Nanobody design against an Ohtaekwangia response regulator receiver domain-containing protein

Target, a response regulator receiver domain-containing protein from Ohtaekwangia: MVAHSHTVLLVDDEPVFNFITESLLKRVNLVKEVYSVFNGREAMKLLQESFQGLHNIPSHIFLDLNMPIMNGFSFLEEFSKLPRDQKEDIKIIVVSSSENPSDIAKVKSYGVEDYISKPLSPDTLKEILQ

Starting nanobody (both chains numbered sequentially): QVQLVESGGGLVQAGGSLRLSCAASGRTGSIYAMGWFRQAPGKERESVAAILWDDDFTHYADSVKGRFTISRDNSKNTVYLQMNSLKPEDTAVYYCAALVFLSGGSGSTQTYWGQGTQVTVSS

Predicted complex (target, then binder):
């Protein structure tokens, strides 16, 4: 069983959600490091810095769709422009309160297969990270 | 739609204890989680503790683990923060927060904040 191997980037503008999710991730014992940011711009900046060796490269990005400054769809658009060798080992999980079929279809149009409703549970996190 | 009122702050000597309360009112049936954050002068607001509303799961910042305990009383729509072994570094305005599912949406959430209560720990 893999323990402490993943680096996770949480992208959500709700600080209570980030705090709870970070705790759940650390307690399921599958995550080495968690970064939390509040919008897509901060997320892209952290990701670009990780490619430069300034941070661990995230293996997983938990992405909210509705955020100020740079929303989740805008982040997916910018992420889609990255070179394949930089992004192929990064899994994006959209975590959203929205069940709007057009949002789900749009997320899938970027090649993201994991669209999960809030709230997150330890069991769901284990399934995603295994 | 959710109002949060903190109480229980005050002045206490290092090593002492305080218990904060946060009473929620309004449309409380949609609360998912509640928590405590704090902000010292000139610093950013930081997380302290959180509790899921229907799933006794609790979480603490490393700086307060073993000293602070969050708990809830759903019959009173209230969360508590028991703060023991207080240090001058714990001096801050403490804010209650609630993460709430919005009605009419497909699971949209909103964070509501209380007004804050001052905790001052003297040496």
């Amino acid at each position: 069983m893999v323990a402490h191997s993943h680096t996770v980037l949480l992208v959500d503008d709700e600080p209570v959600f980030n705090f709870i999710t970070e705790s759940l991730l650390k307690r399921v014992n599958l995550v080495k490091e968690v970064y939390s940011v509040f919008n897509g711009r901060e997320a892209m900046k952290l990701l670009q810095e990780s490619f430069q060796g300034l941070h661990n490269i995230p293996s997983h990005i938990f992405l909210d769709l509705n955020m100020p400054i740079m929303n989740g769809f805008s982040f997916l658009e910018e992420f889609s422009k990255l070179p394949r060798d930089q992004k192929e080992d990064i899994k994006i999980i959209v975590v959203s309160s929205s069940e709007n079929p057009s949002d789900i279809a749009k997320v899938k149009s970027y090649g993201v297969e994991d669209y999960i409703s809030k709230p997150l549970s330890p069991d769901t996190l284990k399934e995603i990270l295994q | 739609q959710v109002q949060l009122v903190e109480s229980g702050g005050g002045l206490v000597q290092a090593g002492g204890s305080l218990r904060l309360s946060c009473a929620a009112s309004g449309r409380t049936g949609s609360i998912y989680a509640m928590g405590w954050f704090r902000q010292a002068p000139g610093k950013e607001r930081e997380s302290v503790a959180a509790i899921l509303w229907d799933d006794d799961f609790t979480h603490y910042a490393d700086s307060v683990k073993g000293r602070f305990t969050i708990s809830r009383d759903n019959s009173k729509n209230t969360v508590y923060l028991q703060m023991n072994s207080l240090k001058p570094e714990d001096t801050a305005v403490y804010y209650c927060a609630a993460l709430v599912f919005l009605s009419g949406g497909s699971g949209s959430t909103q964070t509501y904040w209380g007004q804050g209560t001052q905790v001052t720990v003297s040496s």

All structures and effects on binding were computed rather than measured, each outcome reflecting how a predicted interface was judged.

Trial 1. With L102->E, G105->P, T109->S and Q110->E, all in CDR3, the binder was predicted to outperform the starting design. Binder P105 gained a backbone hydrogen bond to target N100, while S109 kept the threonine's bond to target E14 and added a backbone bond to target S97. Binder E110 retained a backbone bond to target E14, and E102 only grazed the surface. The added bonds probably anchored the loop. This design became the reference, the basis for further trials until something beat it.

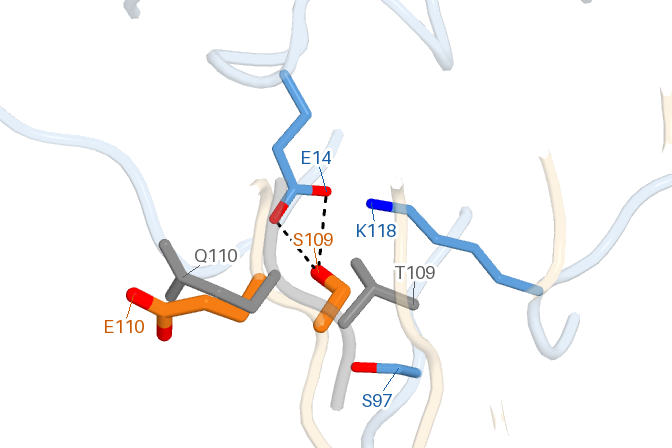
T109->S and Q110->E near target E14, S97 and K118, with old side chains gray, new ones orange and target residues blue. In every panel, a dashed line is a polar contact in that particular model; only those that persist from model to model count as bonds in the text.

Trial 2. The CDR3 changes S103->R, G107->S and T111->V pushed predicted binding downward. Binder S107 bonded to the backbone of target S97, and V111 sat more closely against target E14 and V16. However, framework residues F37 and W113 lost target P15, and binder P105 lost its backbone bond, which may have outweighed the gains.

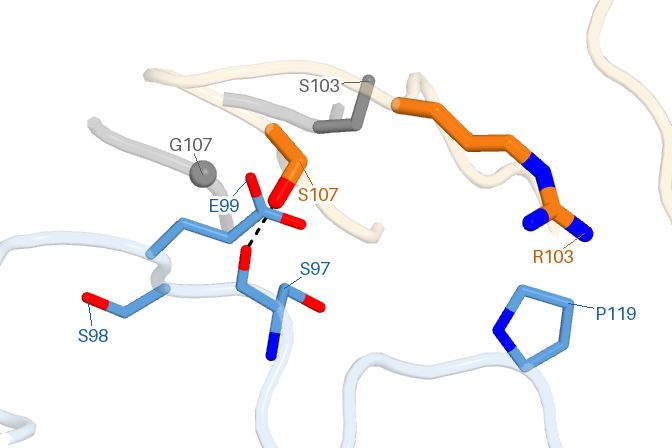
G107->S and S103->R near target S97, S98, E99 and P119.

Trial 3. With L99->R, P105->A and G107->A in CDR3, predicted binding was far weaker than for the reference. The binder could not be placed reliably, so its new contacts were unknown. Binder L99 had rested against target E14, V16 and F17, and forcing a charge onto that largely nonpolar patch was a plausible cause.

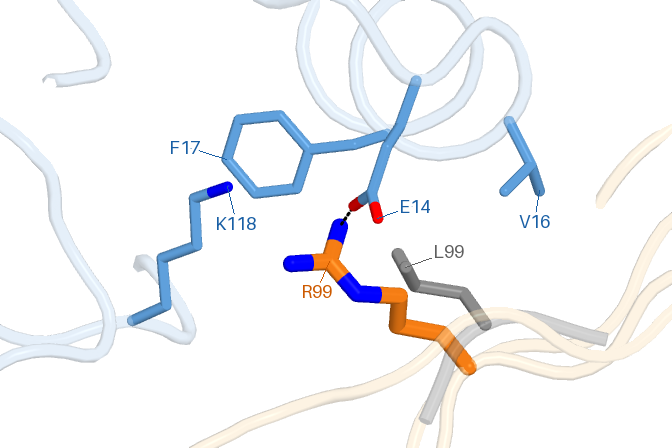
L99->R with target E14, V16, F17 and K118.

Trial 4. Carrying A33->F in CDR1, L52->M in CDR2 and T111->F in CDR3, the binder fell far short of the reference in the prediction. Both phenylalanines reached target I20, while binder residue 52 moved from there to target R27. The binder shifted, and its Y32 left target P119. Large rings in place of small side chains probably crowded the original fit.

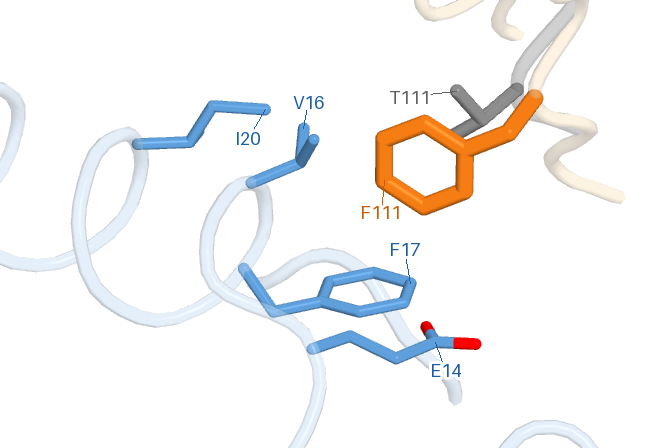
T111->F near target V16, F17 and I20, with the old binder laid onto the new pose.

Trial 5. Together, A33->V, T58->A, F101->W and G104->S lowered predicted binding. In CDR3, W101 kept target F17 and K118 but lost target P119, and in CDR2, residue 58 lost its backbone bond to target R27. Binder V33 settled against target V16 and I20 as binder A50 lost the latter, so the extra bulk seemed to trade one contact for another.

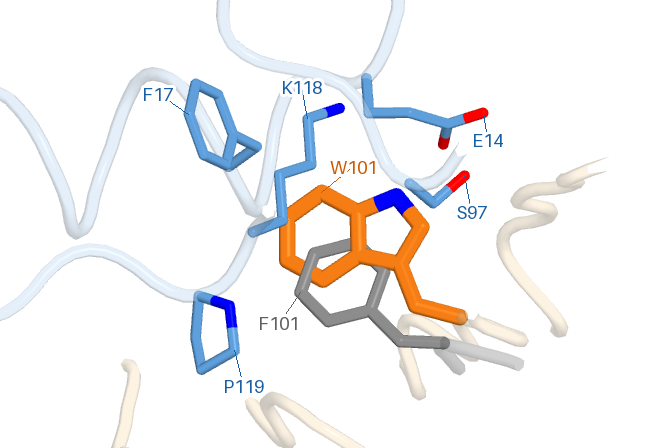
F101->W beside target F17, K118 and P119.

Trial 6. With L99->F, F101->Y, S108->P and S109->G in CDR3, modelled binding was weaker than for the reference. The binder shifted, its Y101 reaching target L24 and bonding to the backbone of target L120. Meanwhile, the bonds from the two serines to target S97 and E14 disappeared. Proline has no backbone NH and glycine no hydroxyl, so the loop may have lost its anchoring.

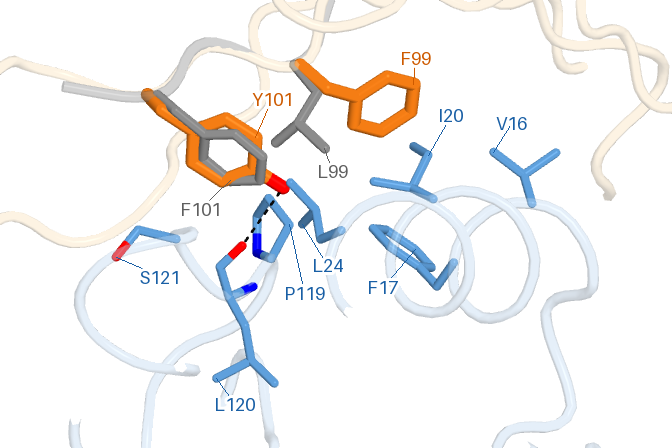
F101->Y and L99->F near target F17, L24, P119 and L120, with the old binder laid onto the new pose.

Trial 7. The binder bearing A50->T in CDR2 and E102->Q and G107->N in CDR3 was predicted to underperform the reference. Its N107 formed a hydrogen bond to target E99, but its P105 lost the bond to target N100, and residue 50 lost target I20. As in trial 2, a new bond at binder position 107 apparently failed to repay losses elsewhere.

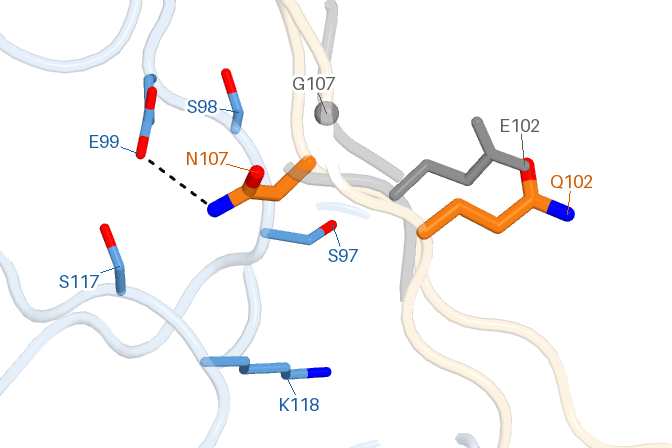
G107->N and E102->Q near target S97, S98 and E99.

Trial 8. In CDR3, A97->R, G104->S and S108->H drove predicted binding sharply downward. No dependable arrangement of the complex emerged. Binder A97 had sat at the base of the loop, just brushing target V16, where a long, charged arginine may have had no room, although the trial did not isolate that change.

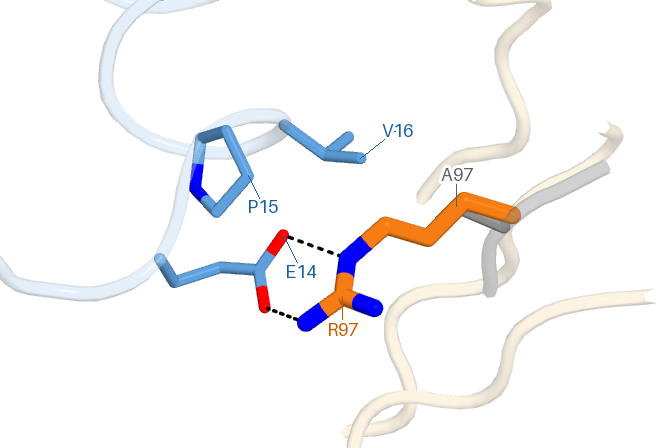
A97->R with target E14, P15 and V16.

Trial 9. With L99->F, P105->N and S108->Q in place, computed binding was weaker than for the reference. Binder F99 covered target E14, V16 and F17, just as leucine had. The other two positions gave up their backbone bonds to target N100 and S97 for glancing contacts, which seemed the likelier source of the decline.

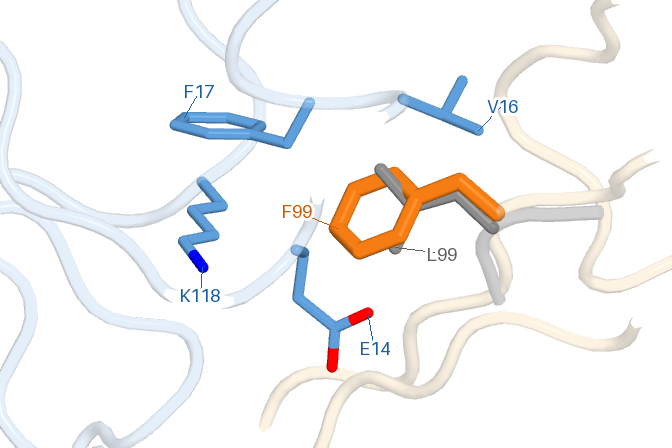
L99->F beside target E14, V16 and F17.

Trial 10. Given A50->L and F57->D in CDR2 and L99->P and P105->A in CDR3, the binder was predicted to perform like the reference. Its F57 had lain across target I20, S23, L24 and R27, whereas D57 formed a salt bridge with that arginine. Binder L50 still met target F19 and I20, A105 kept the backbone bond, and P99 lost target E14 and F17 but reached target I20. Gains and losses appeared to cancel, and the changes were not kept.

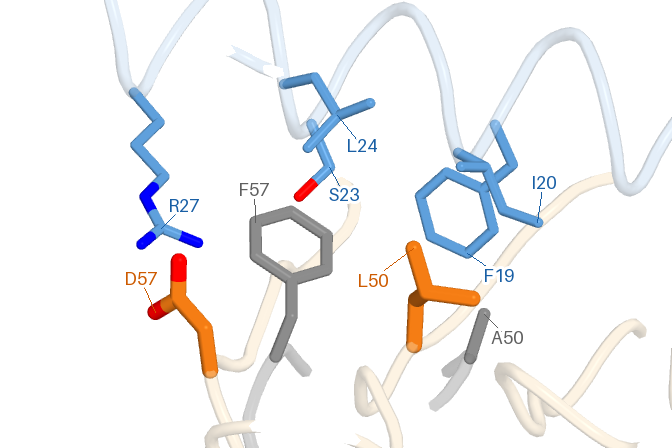
F57->D and A50->L near target F19, I20 and R27.

Trial 11. Y32->I, H59->V, L99->S and G104->Y, spread over all three CDRs, left predicted binding essentially unmoved. Binder V59 exchanged the histidine's hydrogen bond to target S23 for nonpolar contact with target I20, and residue 32 moved from target P119 to F17. These contacts may have offset the smaller footprint of binder S99 and the lost bond between binder residue 104 and target E99. The reference stood.

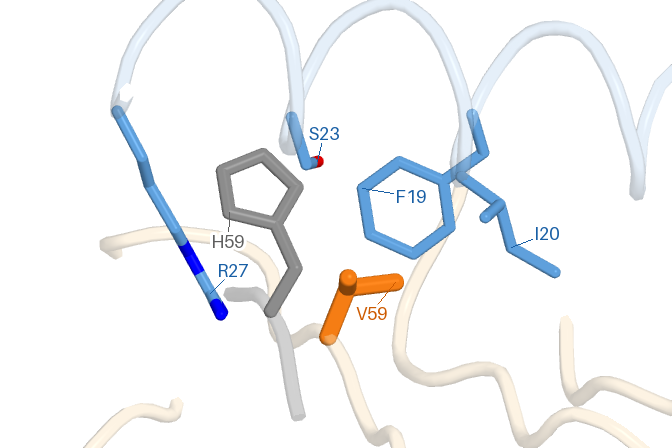
H59->V beside target F19, I20 and S23.

Trial 12. With H59->I, S108->L and S109->Y in place, predicted binding was about the same as for the reference. Binder I59 behaved much as valine had. In CDR3, both serines' backbone bonds to target S97 vanished, but Y109 lay against target E14 and K118 and hydrogen-bonded to target D12 and K118. Tyrosine's reach perhaps compensated, but nothing was carried forward.

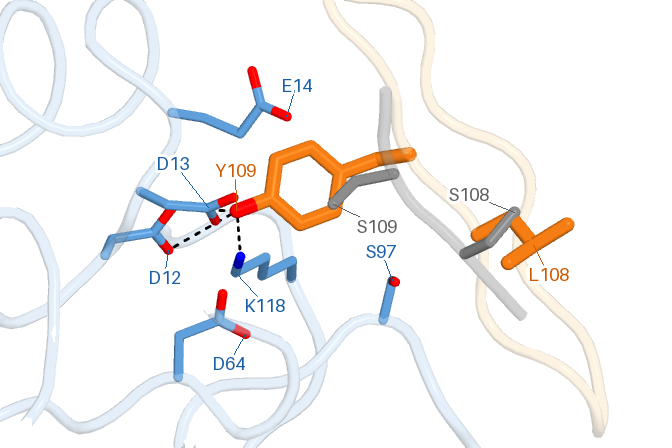
S109->Y and S108->L near target D12, E14, S97 and K118.

Trial 13. With A50->W and G107->S, the binder was expected to underperform the reference. Its W50 extended beyond target F19 and I20 to S23, and its S107 again bonded to target S97. Yet binder L52 and F57 lost target I20, and binder F37 lost target P15, suggesting that the large indole held its neighbours off the helix.

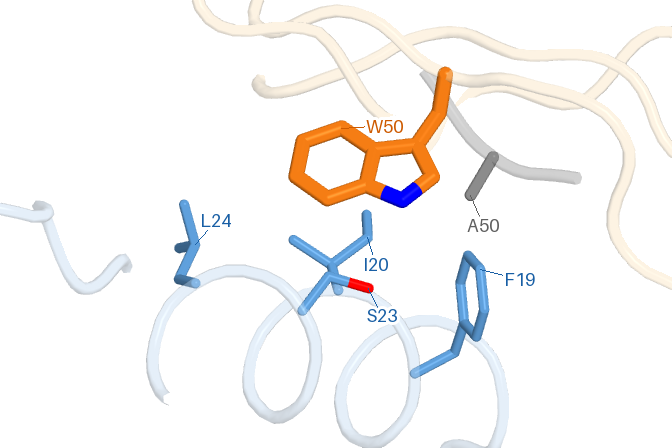
A50->W beside target F19, I20, S23 and L24.

Trial 14. The CDR3 changes L99->V, F101->Y, G104->H and P105->E pushed modelled binding down. The shorter V99 only skimmed target V16 and I20, and binder Y101 kept just target P119. The backbone bonds to target E99 and N100 both disappeared and the binder shifted, consistent with a loop that had loosened at several points.

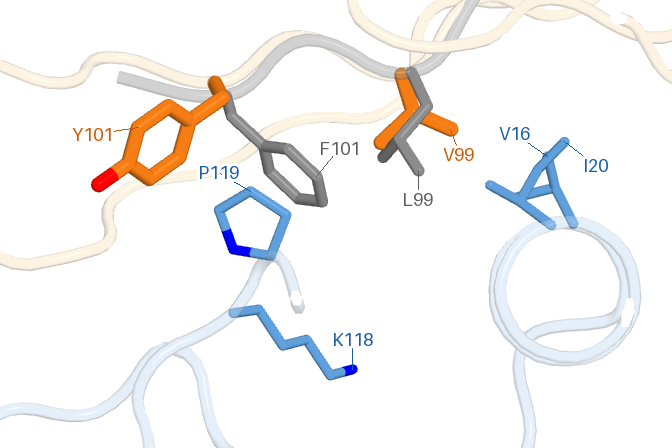
F101->Y and L99->V near target V16, I20 and P119, with the old binder laid onto the new pose.

Trial 15. With L52->I and F57->E in CDR2 and L99->F in CDR3, predicted binding was stronger than for the reference. Binder E57 replaced aromatic packing with a salt bridge to target R27, while nearby H59 gained contact with target I20 and L24 and a hydrogen bond to the same arginine. Binder I52 and F99 kept their predecessors' partners, though P105 lost its backbone bond. Since L99->F had also appeared in losing designs, CDR2 seemed the likelier source of the gain. This design became the reference.

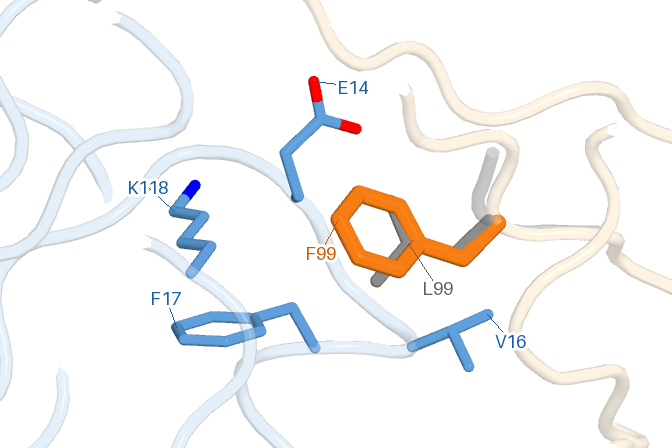
L99->F among target E14, V16, F17 and K118.

Trial 16. Carrying F101->I and S108->K in CDR3, the binder was predicted to outperform the reference. Its I101 dropped the ring's contact with target S97 but still lay against target K118 and P119. Binder K108 and S109 formed backbone bonds to target S97, and P105 regained its bond to target N100. Lysine showed no salt bridge, so the benefit may have come from a better-seated loop. This design became the reference in turn.

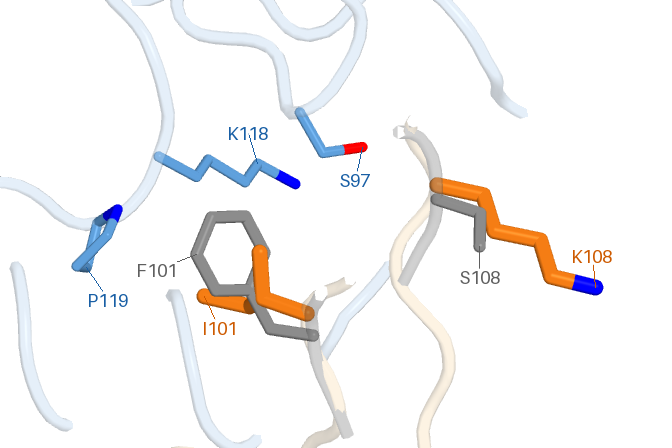
F101->I and S108->K near target S97, K118 and P119.

Trial 17. Together, A97->D, P105->K and T111->H in CDR3 sent predicted binding steeply downward. Binder T111 had hydrogen-bonded to target E14 and rested on target P15, but histidine merely grazed target P119 as the binder adopted a different pose. Neither binder D97 nor K105 held a stable contact. A charge at the loop's base and the loss of threonine's bonds were both plausible causes.

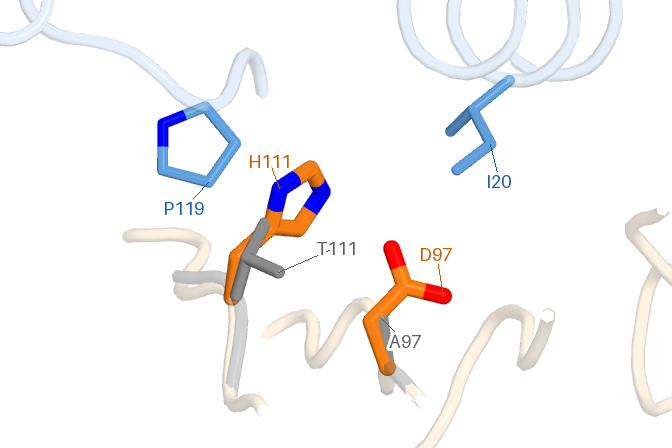
T111->H and A97->D with target I20 and P119, with the old binder laid onto the new pose.

Trial 18. With M34->V in CDR1 and S103->R in CDR3, computed binding was about the same as for the reference. Binder residue 34 made no lasting target contact in either form. Binder R103 turned a glancing contact with target E99 into a salt bridge, while H59 lost target F19. Water competes for surface charges, which may have limited the bridge's value. Neither change was kept.

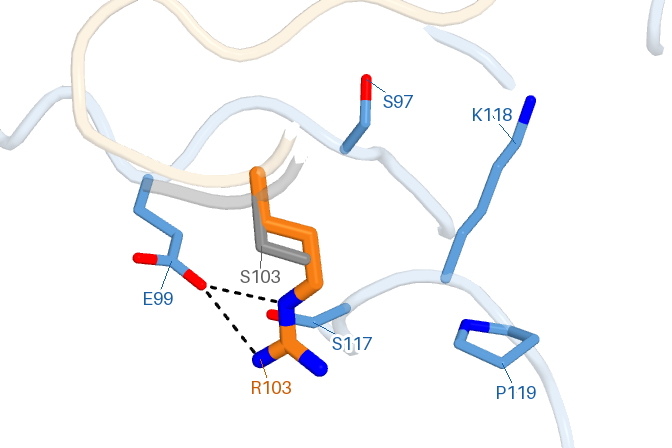
S103->R near target S97, E99 and K118.

The best design combined the changes from trials 1, 15 and 16. Its interface was modelled with confidence, and it was predicted to bind far better than the start.

Final sequence: QVQLVESGGGLVQAGGSLRLSCAASGRTGSIYAMGWFRQAPGKERESVAAIIWDDDETHYADSVKGRFTISRDNSKNTVYLQMNSLKPEDTAVYYCAAFVIESGPSGKSETYWGQGTQVTVSS

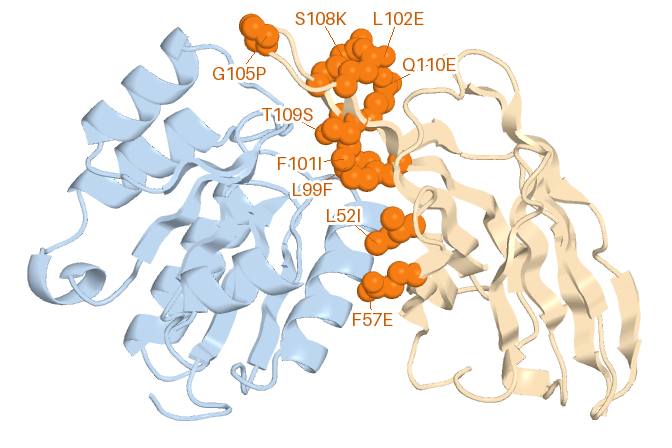
The whole final complex, with the target pale blue, the binder pale orange and side chains that differ from the start as orange spheres.

The predictions favored a largely nonpolar cover for target P15, V16, F17, F19 and I20, supplied by binder F37, A50, I52, F99 and W113. Further along that helix, they favored glutamate at binder position 57 facing target R27, supported by H59, although valine or isoleucine at 59 was tolerated earlier. Target P119 was covered by binder Y32 and I101, and designs with tyrosine or tryptophan at 101 fared worse. The target's loops called for hydrogen bonds: binder T111 to target E14, and backbone bonds from binder G104, P105, K108 and S109 to target S97, E99 and N100.

The predictions disfavored designs that put a charge at binder position 97, enlarged A33, placed tryptophan or threonine at 50, or replaced G107 or T111. Because changes always came in groups, these preferences remained inferences. Overall, the predictions favored side chains that let the helix packing and the CDR3 backbone bonds coexist, and disfavored new contacts that displaced them without enough in return.